Q: The target is the bacterial chaperone modulatory protein CbpM: MANVTVTFTITEFCLHTGISEEELNEIVGLGVVEPREIQETTWVFDDHAAIVVQRAVRLRHELALDWPGIAVALTLMDDIAHLKQENRLLRQRLSRFVAHP

The starting nanobody, numbered sequentially along its chain, is: QVQLQESGGGLVQAGGSLRLSCAASGFTFSSYTMGWYRQAPGKEREFVAAILLSGKTGYADSVKGRFTISRDNAKNTVYLQMNSLKPEDTAVYYCAALFPRHGRLEAYWGQGTQVTVSS

A: All structures and binding outcomes here are computed predictions, not measurements.

Q: What does S54W do in the binder's CDR2?

A: S54 starts out hydrogen-bonded to target E34. With tryptophan the variant is inferior by the score, so the starting design remains the template, the best so far and the basis for the next change. No reliable pose emerges, but a rigid indole may fit poorly where a small hydroxyl meets an acid.

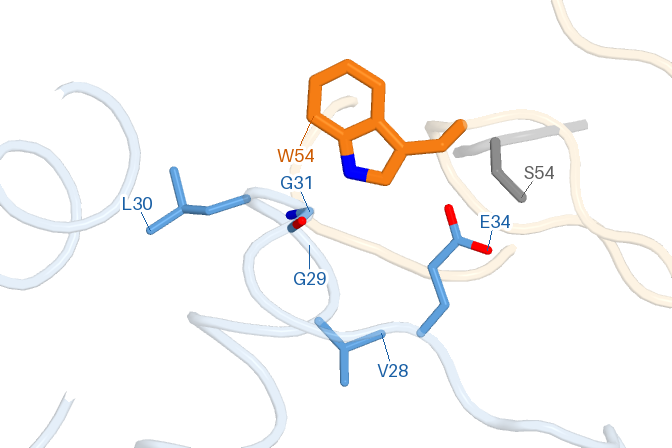
S54W beside target V28, G29, L30, G31 and E34, with the old side chain gray, the new one orange and target residues blue. Throughout, dashed lines are the polar contacts of just the one model drawn; the text counts only contacts that most of the models share.

Q: What about R104N in CDR3?

A: The arginine rests against target T41. The variant comes out about level, and the template stays. Asparagine only grazes target I10, T41 and T42, which suggests that the arginine's length and charge contribute little.

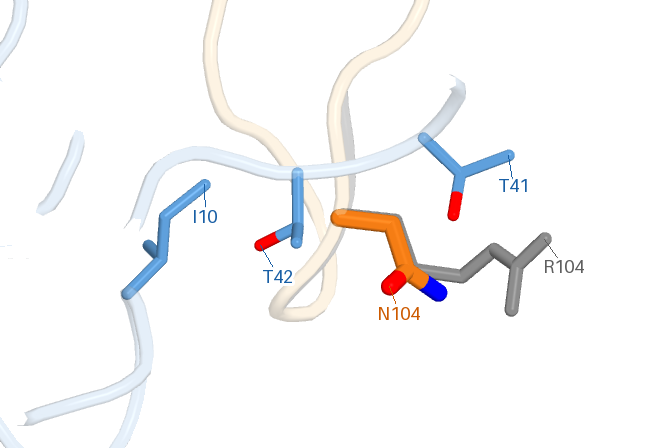
R104N with target I10, T41 and T42.

Q: And G103L+R104W?

A: Binder G103 hydrogen-bonds through its backbone to target E21, while R104 lies against target T41. Together the changes bring a large predicted loss. The complex cannot be modelled with confidence; either larger side chain could crowd the loop, and the pair does not tell them apart.

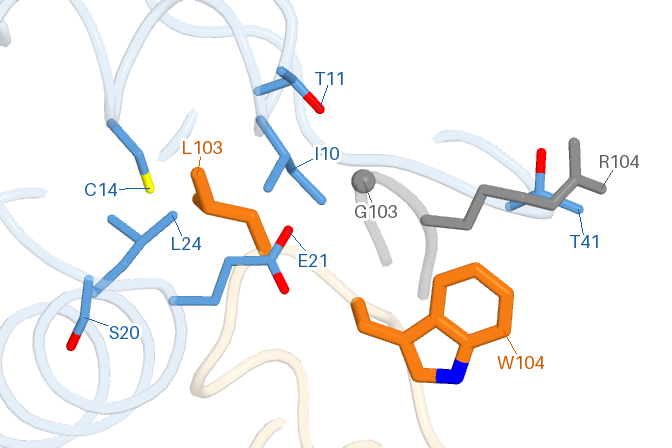
G103L+R104W laid onto the template's pose, near target I10, T11, E21, L24 and T41.

Q: How does S31Q+G58S fare?

A: In CDR1, S31 brushes target N25 and G29, and in CDR2, G58 just reaches target I38. This variant is superior by the score and becomes the template. Q31 keeps the same faint contacts, whereas S58 packs against target I38 and hydrogen-bonds to its backbone. The added hydroxyl is a plausible reason, although neither change is tested alone.

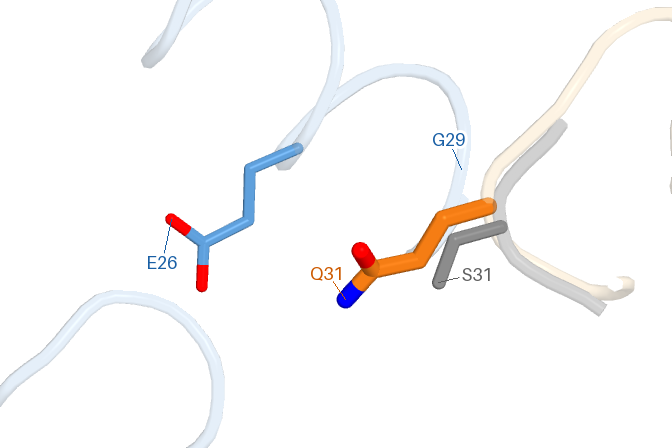
S31Q with target E26 and G29.

Q: What happens with G103M?

A: The glycine supplies that backbone hydrogen bond to target E21. Methionine is far inferior by the score and leaves no dependable pose. The loop probably needs glycine here, either to approach the target closely or to adopt backbone angles that other residues find costly.

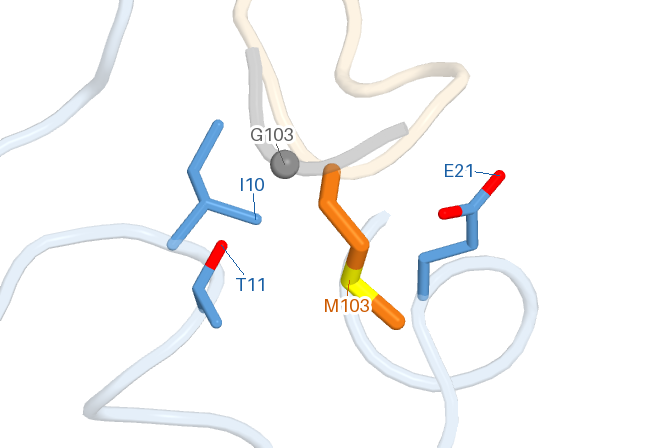
G103M with target I10, T11 and E21.

Q: What does R104Y give?

A: In this template, R104 makes only glancing contact with target I10, E21 and T41. The result is a predicted loss. Tyrosine still skims target I10 and T41, so the contacts explain little; a stiff aromatic ring may suit the loop less well.

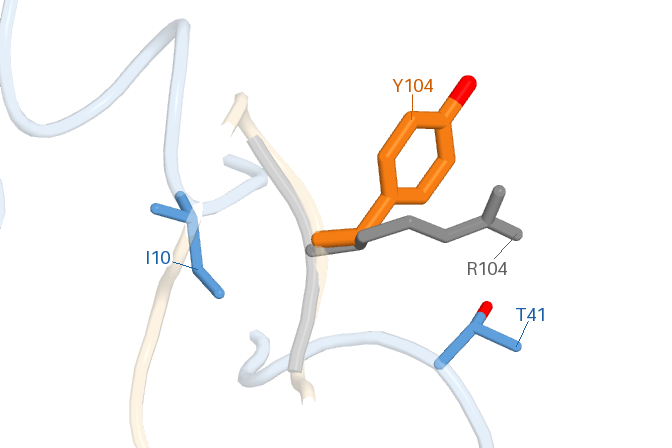
R104Y with target I10 and T41.

Q: How about K56S+H102S?

A: Binder K56 hydrogen-bonds to the backbone of target P35 and R36, and the backbone of binder H102 bonds to target E21. By the score, the pair is inferior. S56 trades the lysine's bonds for one to target E34, while S102 keeps the bond to E21. Losing the lysine's reach may matter, but so may losing the histidine ring.

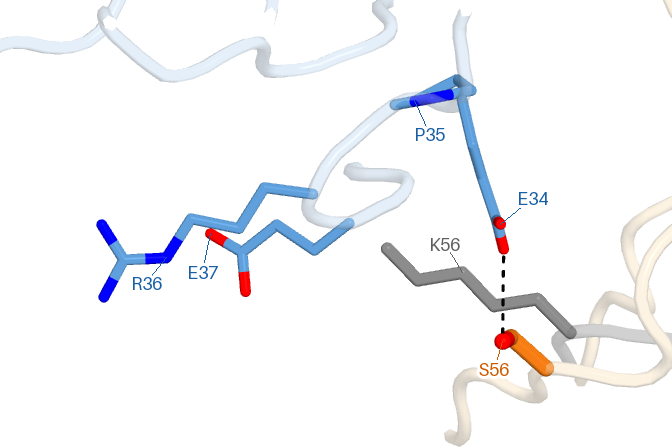
K56S with target E34, P35, R36 and E37.

Q: And K56D+R104N?

A: K56 reaches the target backbone at P35 and R36, while R104 lightly touches target I10, E21 and T41. The predicted loss is large, and the binder's placement becomes uncertain. Since R104N alone is neutral on the starting design, suspicion falls on the aspartate. It cannot donate the lysine's hydrogen bonds and would put a negative charge near target E34.

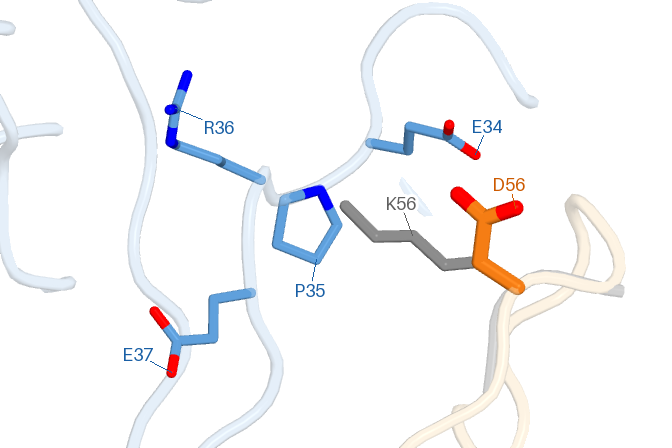
K56D laid onto the template's pose, beside target E34, P35, R36 and E37.

Q: What comes of K56S+P100I?

A: Along with the lysine that bonds to target P35 and R36, this replaces a CDR3 proline nestled among target I10, E21, N25 and W43. The variant is far inferior by the score, with no trustworthy pose. The earlier pair containing K56S loses less, which points toward the proline change without isolating it.

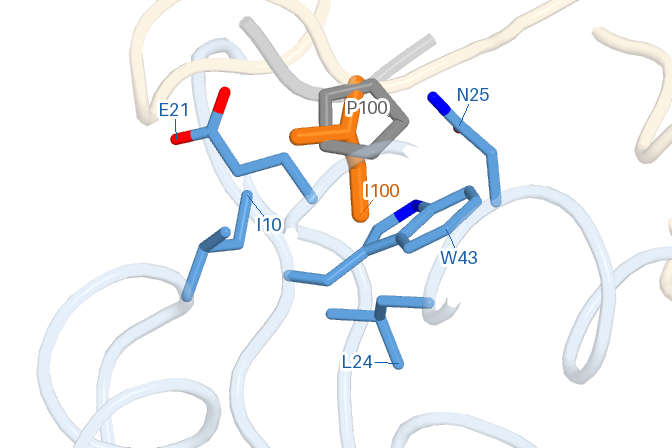
P100I with target I10, E21, L24, N25 and W43.

Q: What about P100S by itself?

A: Again, the proline sits against target I10, E21, N25 and W43. Serine alone produces a large predicted loss, and no clear binding arrangement is found. Proline probably does two jobs, filling a partly hydrophobic patch with its compact ring and restraining the CDR3 backbone. A small polar residue is poorly suited to either.

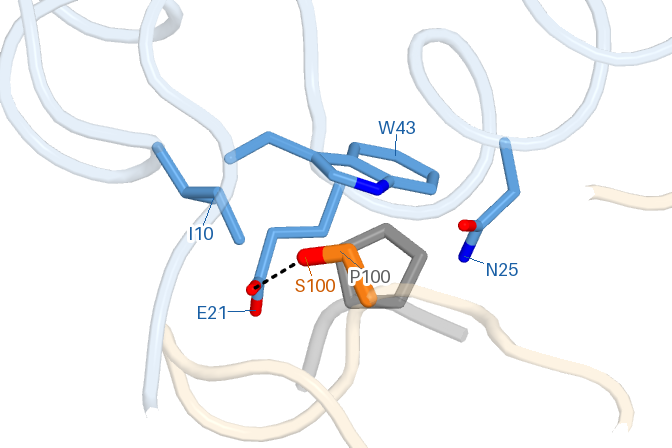
P100S with target I10, E21, N25 and W43.

Q: How does Y32N+L98F compare with the template?

A: Y32 in CDR1 and L98 in CDR3 each make slight contact with target N25. This pair is far inferior by the score and cannot be placed reliably. Such light contacts do not explain the result, though one or both residues may support the shape of the binder's own loops.

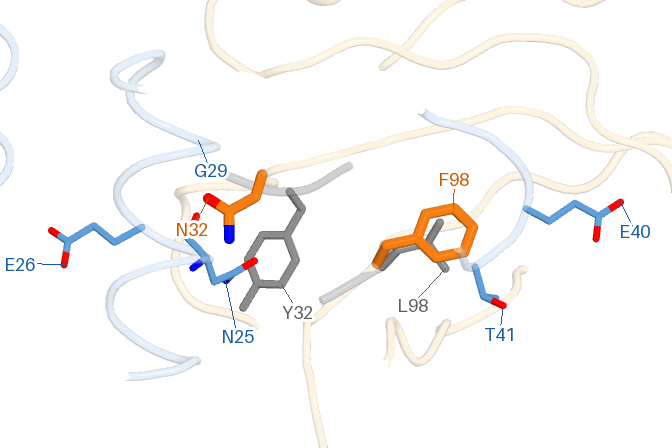
Y32N+L98F with target N25, E26, G29, E40 and T41.

Q: And S30Y+L52F?

A: Binder S30 grazes target G29, and binder L52 packs against target E34, P35 and I38. A large predicted loss follows, without a convincing pose. Phenylalanine may be too big for the space that leucine fills, but the tyrosine could also contribute.

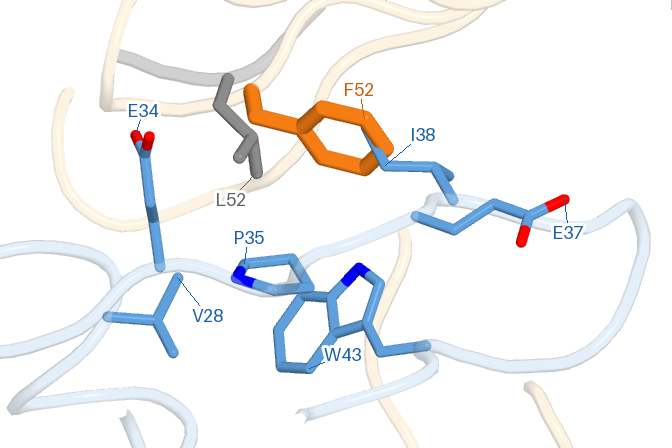
L52F laid onto the template's pose, among target V28, E34, P35, E37, I38 and W43.

Q: What does H102S do on its own?

A: H102 uses its backbone to hydrogen-bond to target E21. Serine is inferior by the score. The bond survives, so the contacts do not account for the difference. The result does suggest that H102S carries at least part of the loss seen with K56S+H102S.

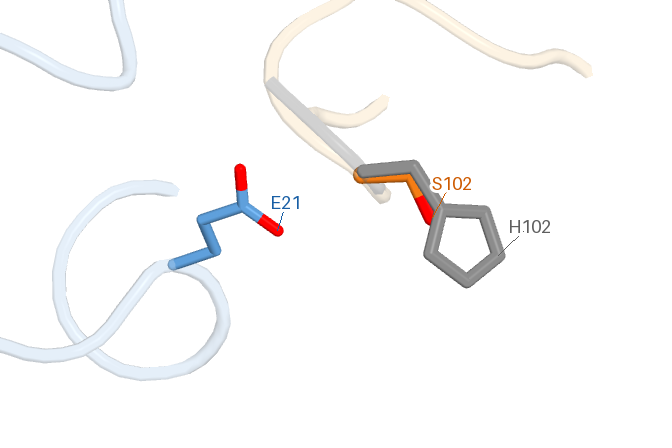
H102S with target E21.

Q: What is the result for S54R+P100L?

A: S54 bonds to target E34, and P100 occupies the patch formed by target I10, E21, N25 and W43. The combination is a large predicted loss, with its pose unresolved. That matches the other variants lacking the proline, so it says little about the arginine itself.

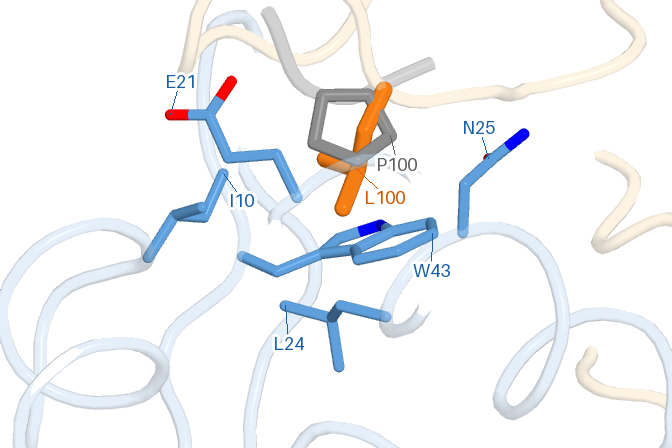
P100L with target I10, E21, L24, N25 and W43.

Q: How about L53G in CDR2?

A: The leucine lies against target G29. Removing its side chain gives a predicted gain, and this variant becomes the template. G53 hardly touches target G29, so added contact at this position is not the explanation. Glycine may relieve crowding or let CDR2 settle differently; in the new template, binder S54 forms a backbone-to-backbone hydrogen bond with target G29.

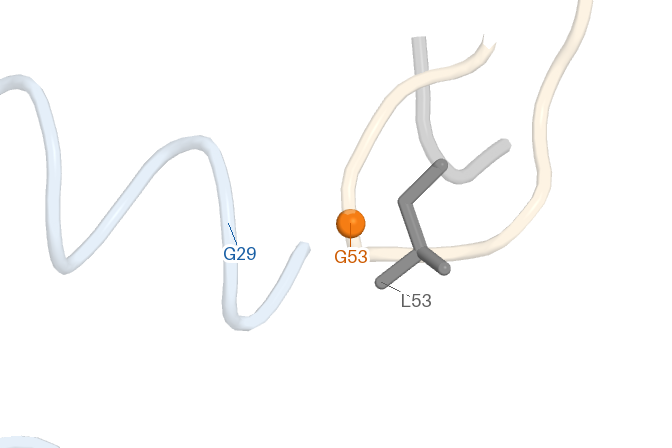
L53G with target G29.

Q: What happens with Q31I+S54R?

A: Binder Q31 now rests on target E26, and S54 has that backbone bond to target G29. The pair is superior by the score and is carried forward as the template. I31 packs against target E26 and G29, while R54 lies along target L30 and hydrogen-bonds to its backbone. Framework F47 also picks up contact with target E40.

Isoleucine offers a compact nonpolar surface, and arginine combines a long, flexible stem with hydrogen-bond donors. Either or both could explain the gain.

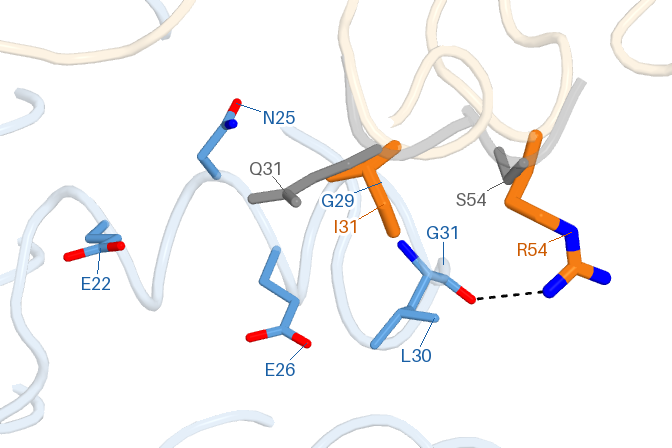
Q31I+S54R with target E22, N25, E26, G29, L30 and G31.

Q: And P100T+L105V?

A: P100 here contacts target I10, E21, L24, N25 and W43. Binder L105 packs against target I10, T41, T42 and W43, and its backbone bonds to that of T41. The predicted loss is large.

T100 keeps target I10 and W43 and bonds to the backbone of E21, but gives up packing on L24 and N25. V105 retains the leucine's contacts except target I10. Farther away, binder Y37 and K56 lose their bonds to the backbones of target E40 and P35, respectively, and binder F47 shifts from target E40 to Q39. Poorer filling around target I10 may unsettle the whole interface, though the two changes cannot be separated.

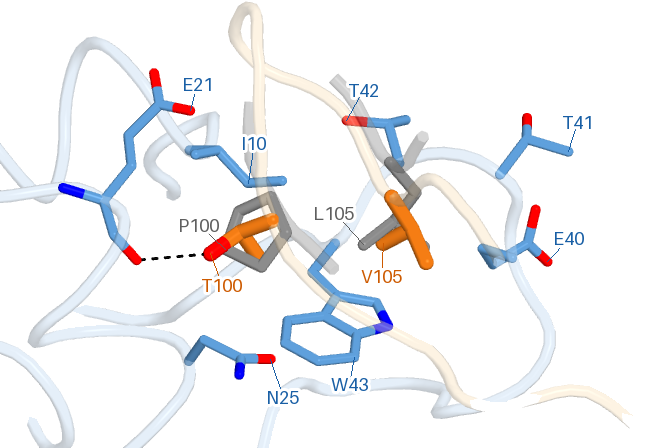
P100T+L105V with target I10, E21, N25, E40, T41, T42 and W43.

Q: How does Y32L+L52N fare?

A: Binder Y32 just meets target N25, while L52 sits among target V28, E34, P35 and I38. By the score this variant is far inferior, and no pose is well defined. A polar amide would probably suit that largely nonpolar patch badly. However, both positions are only ever changed in pairs, so neither can take the blame alone.

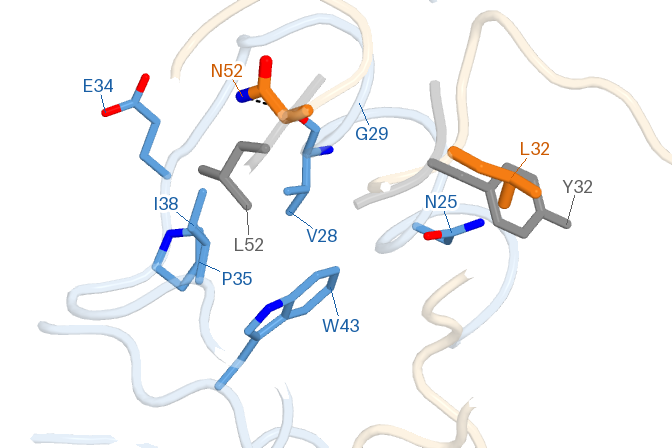
Y32L+L52N with target N25, V28, G29, E34, P35, I38 and W43.

Q: What about R104V?

A: R104 remains in light contact with target I10, E21 and T41. Valine makes no appreciable difference to the score, so the template is kept. It grazes the same residues, again suggesting that this position needs no positive charge.

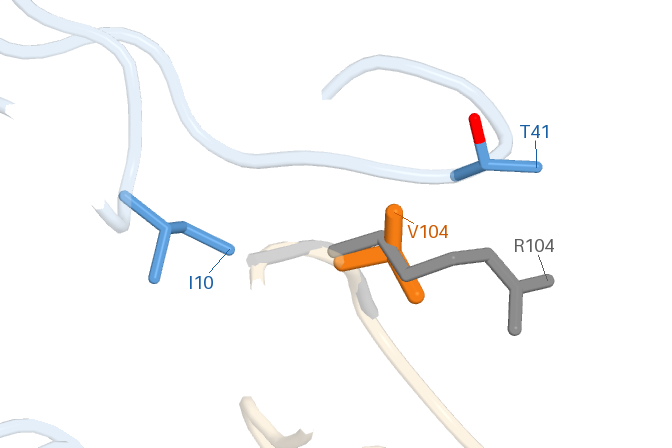
R104V with target I10 and T41.

Q: Which design ranks highest overall?

A: The template carrying S31I+L53G+S54R+G58S, which is far superior to the start by the score and has a confidently predicted interface. Its sequence is: QVQLQESGGGLVQAGGSLRLSCAASGFTFSIYTMGWYRQAPGKEREFVAAILGRGKTSYADSVKGRFTISRDNAKNTVYLQMNSLKPEDTAVYYCAALFPRHGRLEAYWGQGTQVTVSS

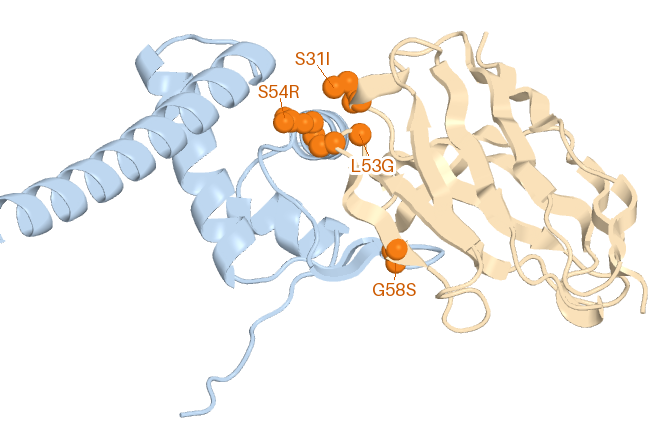
The whole final complex, with the target pale blue, the binder pale orange and the side chains that differ from the start as orange spheres.

Q: What does this target want from a binder?

A: The predictions favor a CDR3 that covers target I10 and W43 with nonpolar side chains, proline at 100 and leucine at 105. Backbone hydrogen bonds accompany that packing, from binder L105 to target T41 and from binder H102 and G103 to target E21. Glycine is preferred at 103 and histidine over serine at 102, while 104 accepts arginine, asparagine or valine.

In CDR2, the favored design places leucine at 52 against target V28, P35 and I38, has glycine at 53, and uses lysine at 56 for a salt bridge to target E34 and a bond to the P35 backbone. Binder R54 and S58 bond to the target backbone at L30 and I38, and I31 in CDR1 packs against target E26 and G29, although support for these three comes only from paired changes. Framework Y37 and F47 meet target E40.

The predictions argue against replacing binder P100, adding bulk at 103, or introducing tryptophan at 54 or tyrosine at 104. Less directly, they also disfavor an acid at 56 and the changes tried at binder positions 32, 52 and 98.